Q: How does a nanobody grip a helical surface where greasy side chains lie among polar and charged ones? It has to cover the former without stranding the latter away from water. The target is the ribonuclease VapC from Pseudomonadota.

Target sequence: MTTFFDTNVLVYAVDAGDPVRKEIAIDRFARAIKDDTVALSTQVLQEFYNITTRKLKPPLSTREATSQISQLCAFDVVGATAESVVAAAELAQKHRLQWWDALILEAALRANADVLVSHDGQHGQRFGRLVVENPFHSS

Starting binder: QLQLVESGGGLVQAGGSMRLSCAASGSISNYYMGWHRQAPGKQRELVAAILVFAALYDDSVKGRFTISRDNTKNTVYLQMNSLKVEDTAVYYCARLLRYGGDADYWGQGTQVTVSS

Modelled complex:
């Protein structure tokens, strides 16, 4: 099973200002490392660096953020191409997605993900065989 | 050429606690780091590993052991609580290629002995 992580889940995993969501994100990521193939995209790494160093409170240092994206490169990281941008635009139109969400979805589909783990989007939503999972969803 | 040196082992009574340290001669910030153990007559087994923000444990130690790291000191720790006689082993620090996978560097090991 291939599990793709959206940026917001990884940001929660380092967010000292939200310890509840931090623990949920860390536990979900740890389970995927143990049991699944973990996939990410270059966009996830780019957004992680930007958010954790410039928006998160307290921020990560640039040295720590660099160390974490370097470690995340141990997983399957799909890059963007001109073709992937066009494919994301088509997904955005087809599913009426916000642009940045469509880019993440396209990367998850191209990575052959079975699960897209994200705080955004509708828990349980399907895109072909891919299922969106919100690990913060209340039962 | 990375060198890993374990310390903190010794004799402890069952139910007790012990903290192991692993000092690395170079940066470990970008790597899986782990603790393995080898009991007499048994194969070496992974006990705990840490990568990025995730700590992973063998089921036999989950809830009792905690792996952590201090990248500014190039040091990895294993806090061992509620120790049992079956935790008696030589404990090795390792740099891992992946969770549950091969290590490319090993420490020399530190003995932990849990007496009843």

A: Every structure and binding outcome here is computed from modeled complexes, not measured. Numbering is sequential along each chain, not an antibody scheme. Mutations always belong to the binder and are made on the incumbent, the best design so far.

Q: Is the V52S, A54F variant a stronger binder?

A: No, it's predicted to be weaker. In CDR2, V52 rests against target Q68, Q71 and L72, while A54 grazes target I26, F29, A30 and I33. Serine gives up nonpolar surface and phenylalanine may crowd the helix, but the variant has no reliable pose to separate these possibilities.

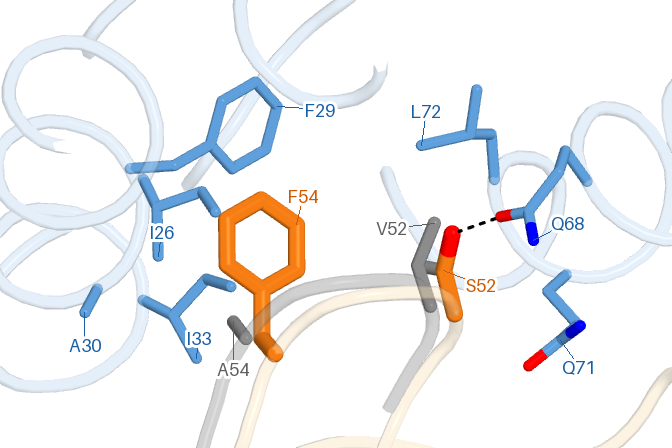
V52S and A54F, old side chains gray and new orange, with target residues including A30, I33 and Q71 in blue. These views use one predicted model apiece and draw its polar contacts as dashes; the text counts only contacts that most of the models share.

Q: Is F53M with Y57Q a poorer binder than the incumbent?

A: Yes, poorer in the prediction, with no dependable placement. CDR2's F53 sits on a hydrophobic patch of target A13, V14 and F29, whereas Y57 only brushes target K34. Flexible methionine may fill that patch less well than a ring.

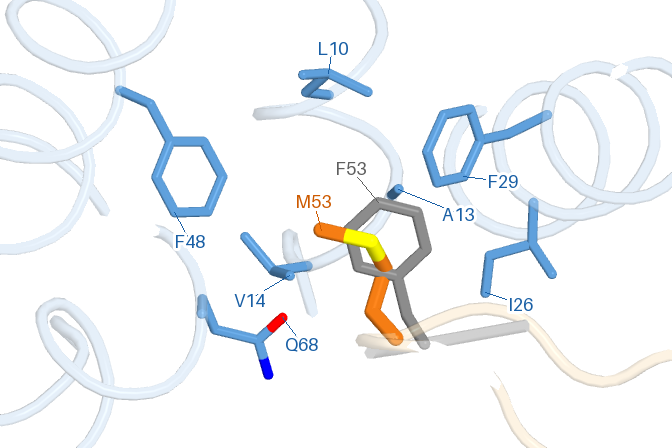
F53M beside target A13, V14 and F29.

Q: Say F53E and Y99R go in. Gain, loss, or no real change?

A: A predicted loss, and the pose is uncertain. Glutamate would bring charge into that greasy patch. In CDR3, arginine replaces a ring lying against target K34 and could repel the lysine.

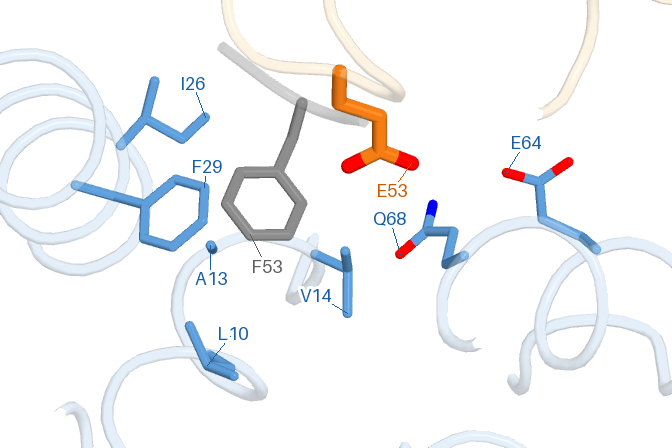
F53E laid onto the earlier pose, near target A13, V14 and F29.

Q: Weaker or stronger: the binder with F53I and Y57F?

A: Weaker, as modeled, with no trustworthy pose. Isoleucine stays hydrophobic, but its short, branched shape may not span target A13, V14 and F29. Losing the Y57 hydroxyl could also matter.

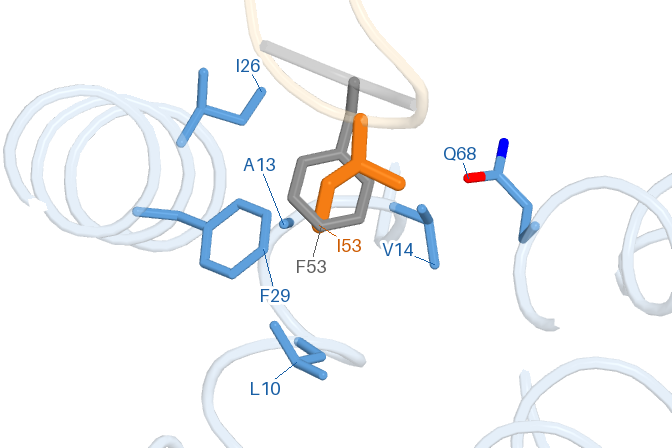
F53I with target A13, V14 and F29.

Q: Assuming the S29G, F53L variant were built, would it beat the incumbent?

A: Probably not; it's expected to fall short. CDR1's S29 hydrogen-bonds through its backbone to target S67 and Q71, and glycine may loosen that loop. Leucine lacks the flat face of F53. The new contacts are unresolved.

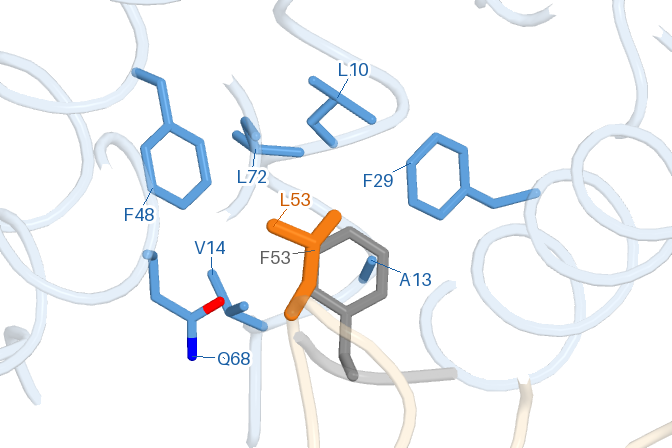
F53L among target A13, V14, F29 and L72.

Q: Does Y32R with F53S make a stronger binder?

A: No, the prediction is weaker, without a settled pose. CDR1's Y32 only skims target I33, and arginine adds charge there. Serine would leave the hydrophobic patch largely uncovered. Each F53 replacement so far loses, suggesting the ring matters, although none comes alone.

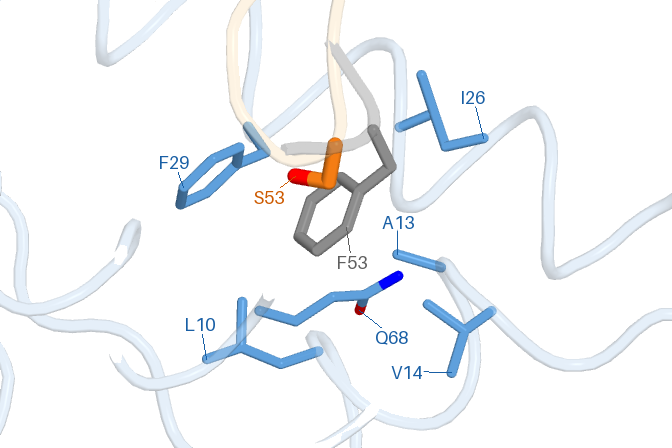
F53S laid onto the earlier pose, facing target A13, V14 and F29.

Q: Is the V52Q, Y99E variant poorer than the incumbent?

A: Yes, it's computed to be poorer, and its placement is unclear. Glutamine puts a polar amide where valine meets target L72. Glutamate might pair with target K34, but sacrifices the ring's packing.

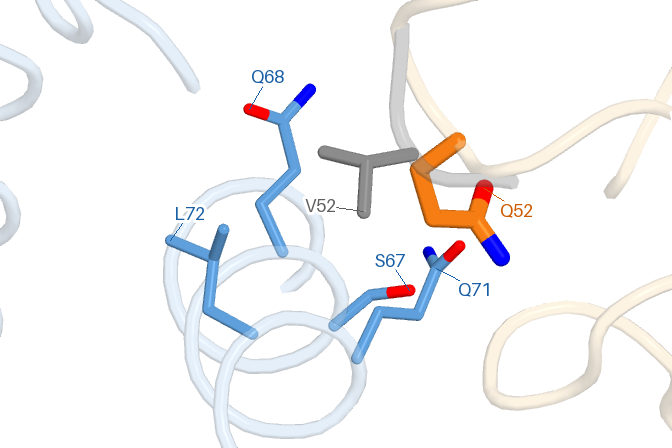
V52Q laid onto the earlier pose, near target Q68, Q71 and L72.

Q: Suppose we introduce L51Q and L56I. Gain, loss, or no change?

A: A modeled loss. In CDR2, L51 contacts target Q71 and F75, and L56 contacts target A30 and I33. Added polarity or altered branching could spoil this packing, though no credible pose shows which.

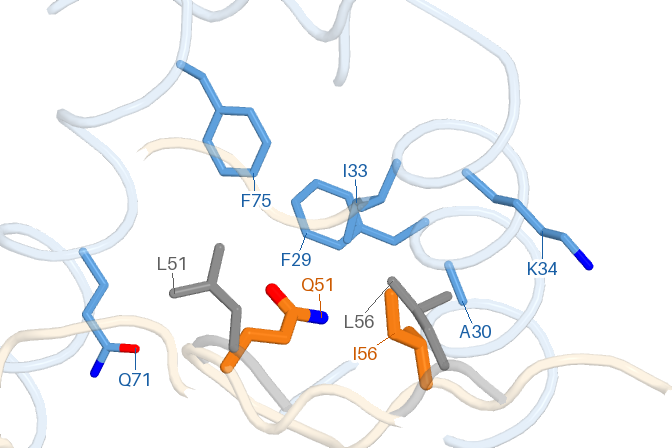
L51Q and L56I with target A30, I33, Q71 and F75.

Q: Weaker or stronger with N30L and L56W?

A: Predicted weaker, with no firm placement. Leucine cannot make the side-chain hydrogen bond from CDR1's N30 to target S67, and tryptophan may be too bulky against target A30 and I33.

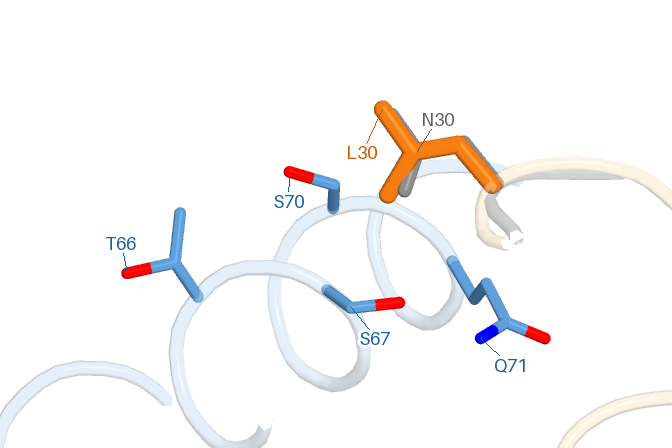
N30L laid onto the earlier pose, beside target S67 and S70.

Q: If built, would the S29T, N30S design beat the incumbent?

A: Probably not; they're predicted to be even. T29 packs against target S67 in place of the backbone hydrogen bonds. S30 loses asparagine's bond and only grazes target S70, Q71 and A74. Those bonds seem dispensable here. The starting design remains the incumbent.

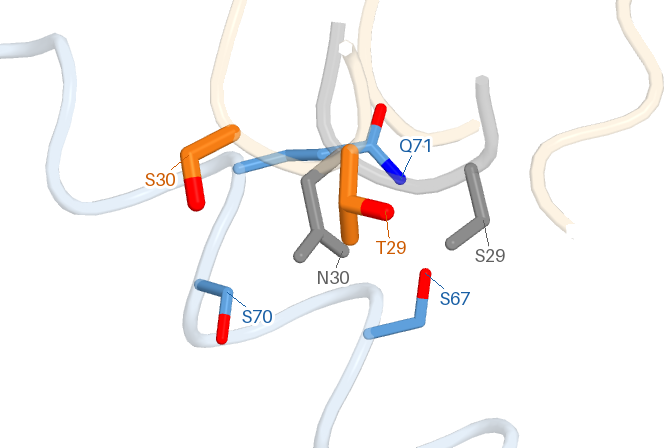
S29T and N30S near target S67, S70 and Q71.

Q: Is the S29Q, V52Y variant stronger?

A: No, it's expected to bind more weakly, and no convincing pose emerges. Both side chains grow, near target S67 and Q71. With serine, glutamine and tyrosine all in losing designs, position 52 may need something compact and nonpolar.

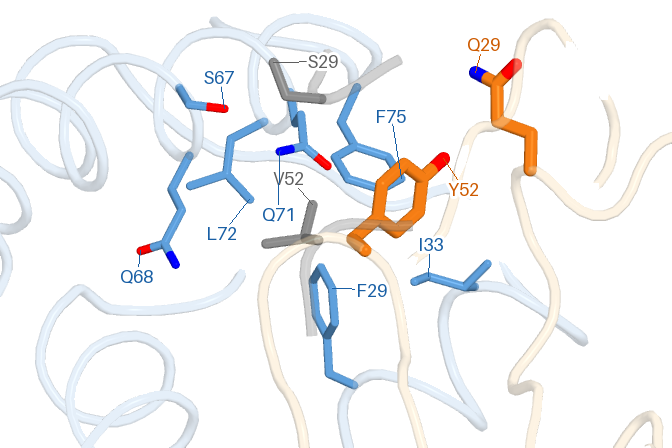
S29Q and V52Y with target S67, Q68, Q71 and L72.

Q: Is Y31W with Y32N a poorer binder than the incumbent?

A: No, it's predicted to be better, and both mutations carry forward. W31 merely brushes target Q71, as tyrosine does. N32, however, trades a glancing contact with target I33 for packing against target Q71 and a hydrogen bond to its backbone, which plausibly helps.

Elsewhere, L51 shifts from target F75 to I33, and L56 leaves target A30. R98 gains a salt bridge to target D76, and Y99 bonds to the backbone of target D36, so the credit is hard to assign.

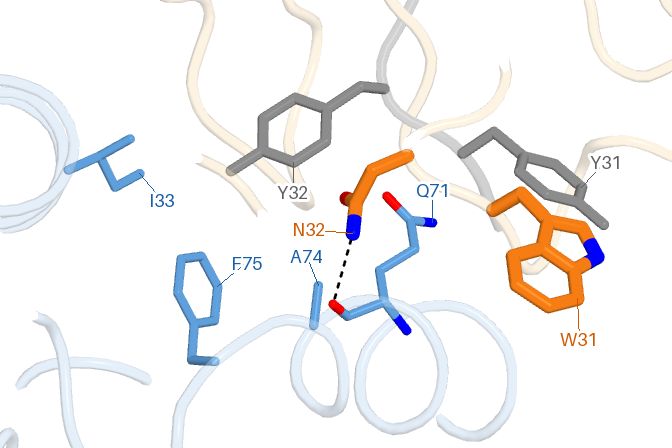
Y31W and Y32N with target I33, Q71, A74 and F75.

Q: Say we add N30Q and W31Y. Gain, loss, or no real change?

A: A large predicted loss, with no reliable pose. Glutamine lengthens a side chain lying against target S70, and tyrosine reverses the tryptophan mutation. W31 hardly touches target Q71, so these contacts don't explain the size of the drop.

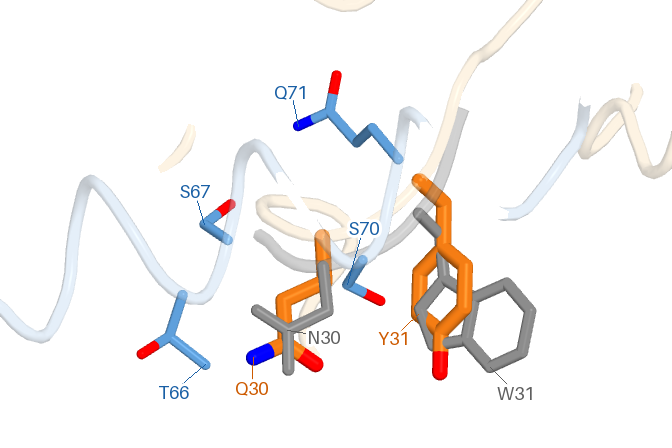
N30Q and W31Y near target S67, S70 and Q71.

Q: Weaker or stronger: the binder with A54V and Y99W?

A: Far stronger in the prediction, making this the incumbent. V54 packs against target A30, which alanine scarcely reaches. Y99's contacts with target I33 and F75, and its bonds to the target backbone at D36 and V38, give way to W99 lying on target I33 and K34.

L56 also gains packing with target A30 and I33, and S29 a hydrogen bond to target S67, while R98's salt bridge goes. Fuller nonpolar coverage of the helix may outweigh the lost polar contacts, though neither mutation is isolated.

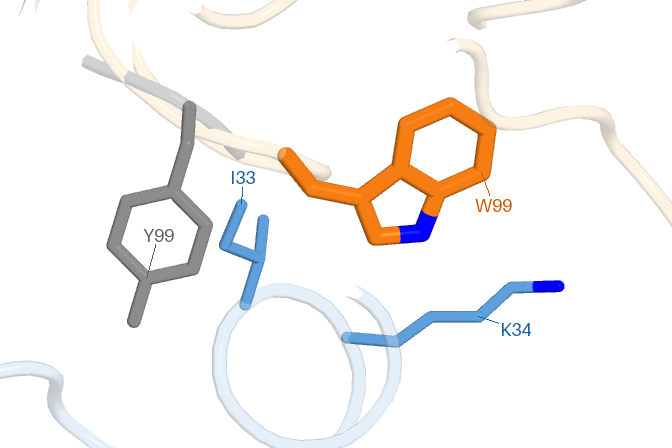
Y99W beside target I33 and K34, with the old binder laid onto the new pose.

Q: Assuming N30T with W31H were built, would it beat the incumbent?

A: Probably not; it's expected to fall far short. T30 still meets target S70 and H31 still skims target Q71, but S29 loses its new bond to target S67. That seems too little to explain the result. Both designs replacing N30 and W31 together fare badly.

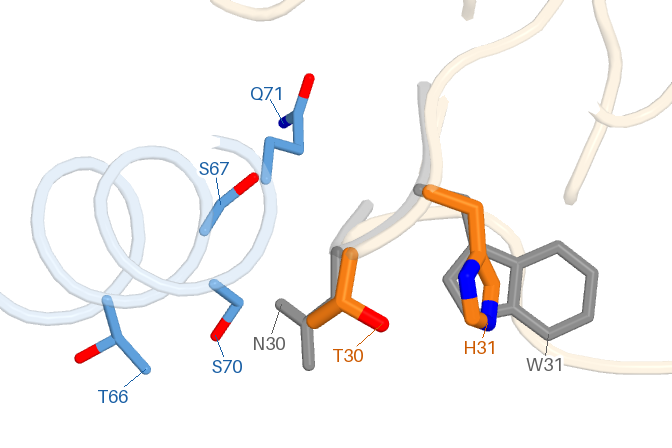
N30T and W31H near target S67, S70 and Q71.

Q: Is the L56D, Y57F variant a stronger binder?

A: No, it's modeled as far weaker. Aspartate gives up leucine's packing on target A30 and I33, only grazing I33 and K34; charge probably suits this spot poorly. F57 loses the backbone hydrogen bond to target K34, W99 slips from target K34 to F75, and S29 loses a bond to target S67. R98's salt bridge returns without rescuing the design.

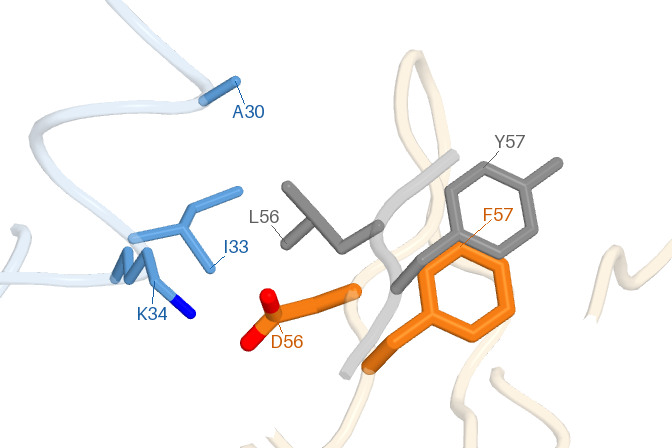
L56D and Y57F with target A30, I33 and K34.

Q: Is L51F with L96A poorer than the incumbent?

A: No, it's predicted to be far better, and both mutations stay. F51 keeps leucine's contact with target I33 and also reaches target F75, plausibly bridging the two with its larger ring. Position 96, in CDR3, has no steady target contact before or after, though an indirect effect remains possible.

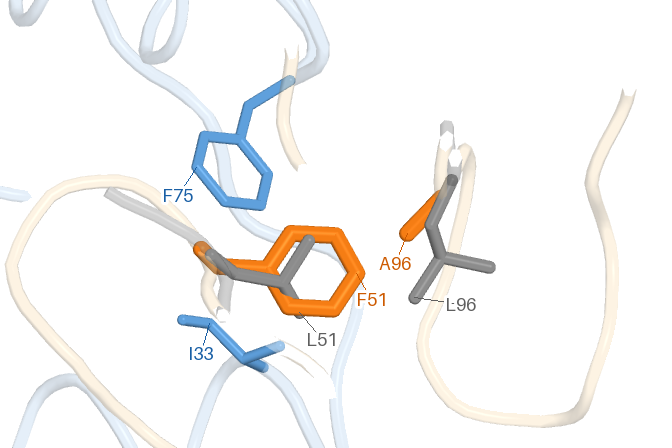
L51F and L96A with target I33 and F75.

Q: Which design is best overall?

A: That one, carrying Y31W, Y32N, L51F, A54V, L96A and Y99W. It's predicted to bind far better than the start, with a confidently modeled interface.

Final binder: QLQLVESGGGLVQAGGSMRLSCAASGSISNWNMGWHRQAPGKQRELVAAIFVFVALYDDSVKGRFTISRDNTKNTVYLQMNSLKVEDTAVYYCARALRWGGDADYWGQGTQVTVSS

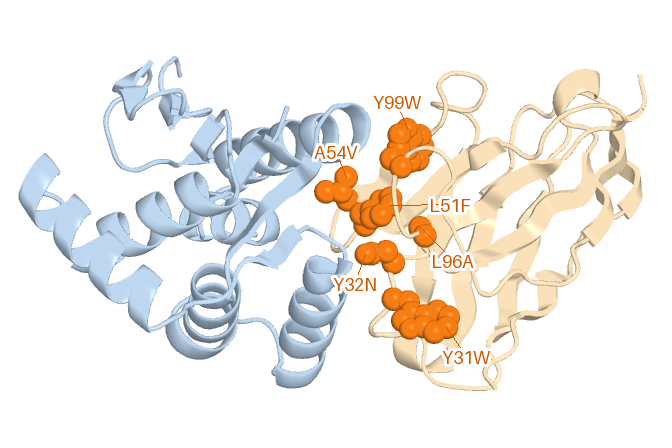
The whole final complex, target pale blue and binder pale orange, with side chains that differ from the start as orange spheres.

Q: What does this target want from a binder?

A: The predictions favor a hydrophobic CDR2: aromatic F53 on target A13, V14 and F29, aromatic F51 on target I33 and F75, compact V52 against target L72, and V54 and L56 around target A30. They favor a broad ring at binder position 99, covering target I33 and K34.

Polar contacts complete the interface, with N32 bonding to the backbone of target Q71, S29's backbone to target S67 and Q71, and Y57's backbone to target K34. Binder K62 lies near that lysine, a possible repulsion.

Because the mutations come in pairs, single-position preferences are inferences. The predictions argue against replacing F53, changing N30 and W31 together, putting polar or bulky groups at 52, or trading nonpolar packing at 51 and 56 for polarity or charge.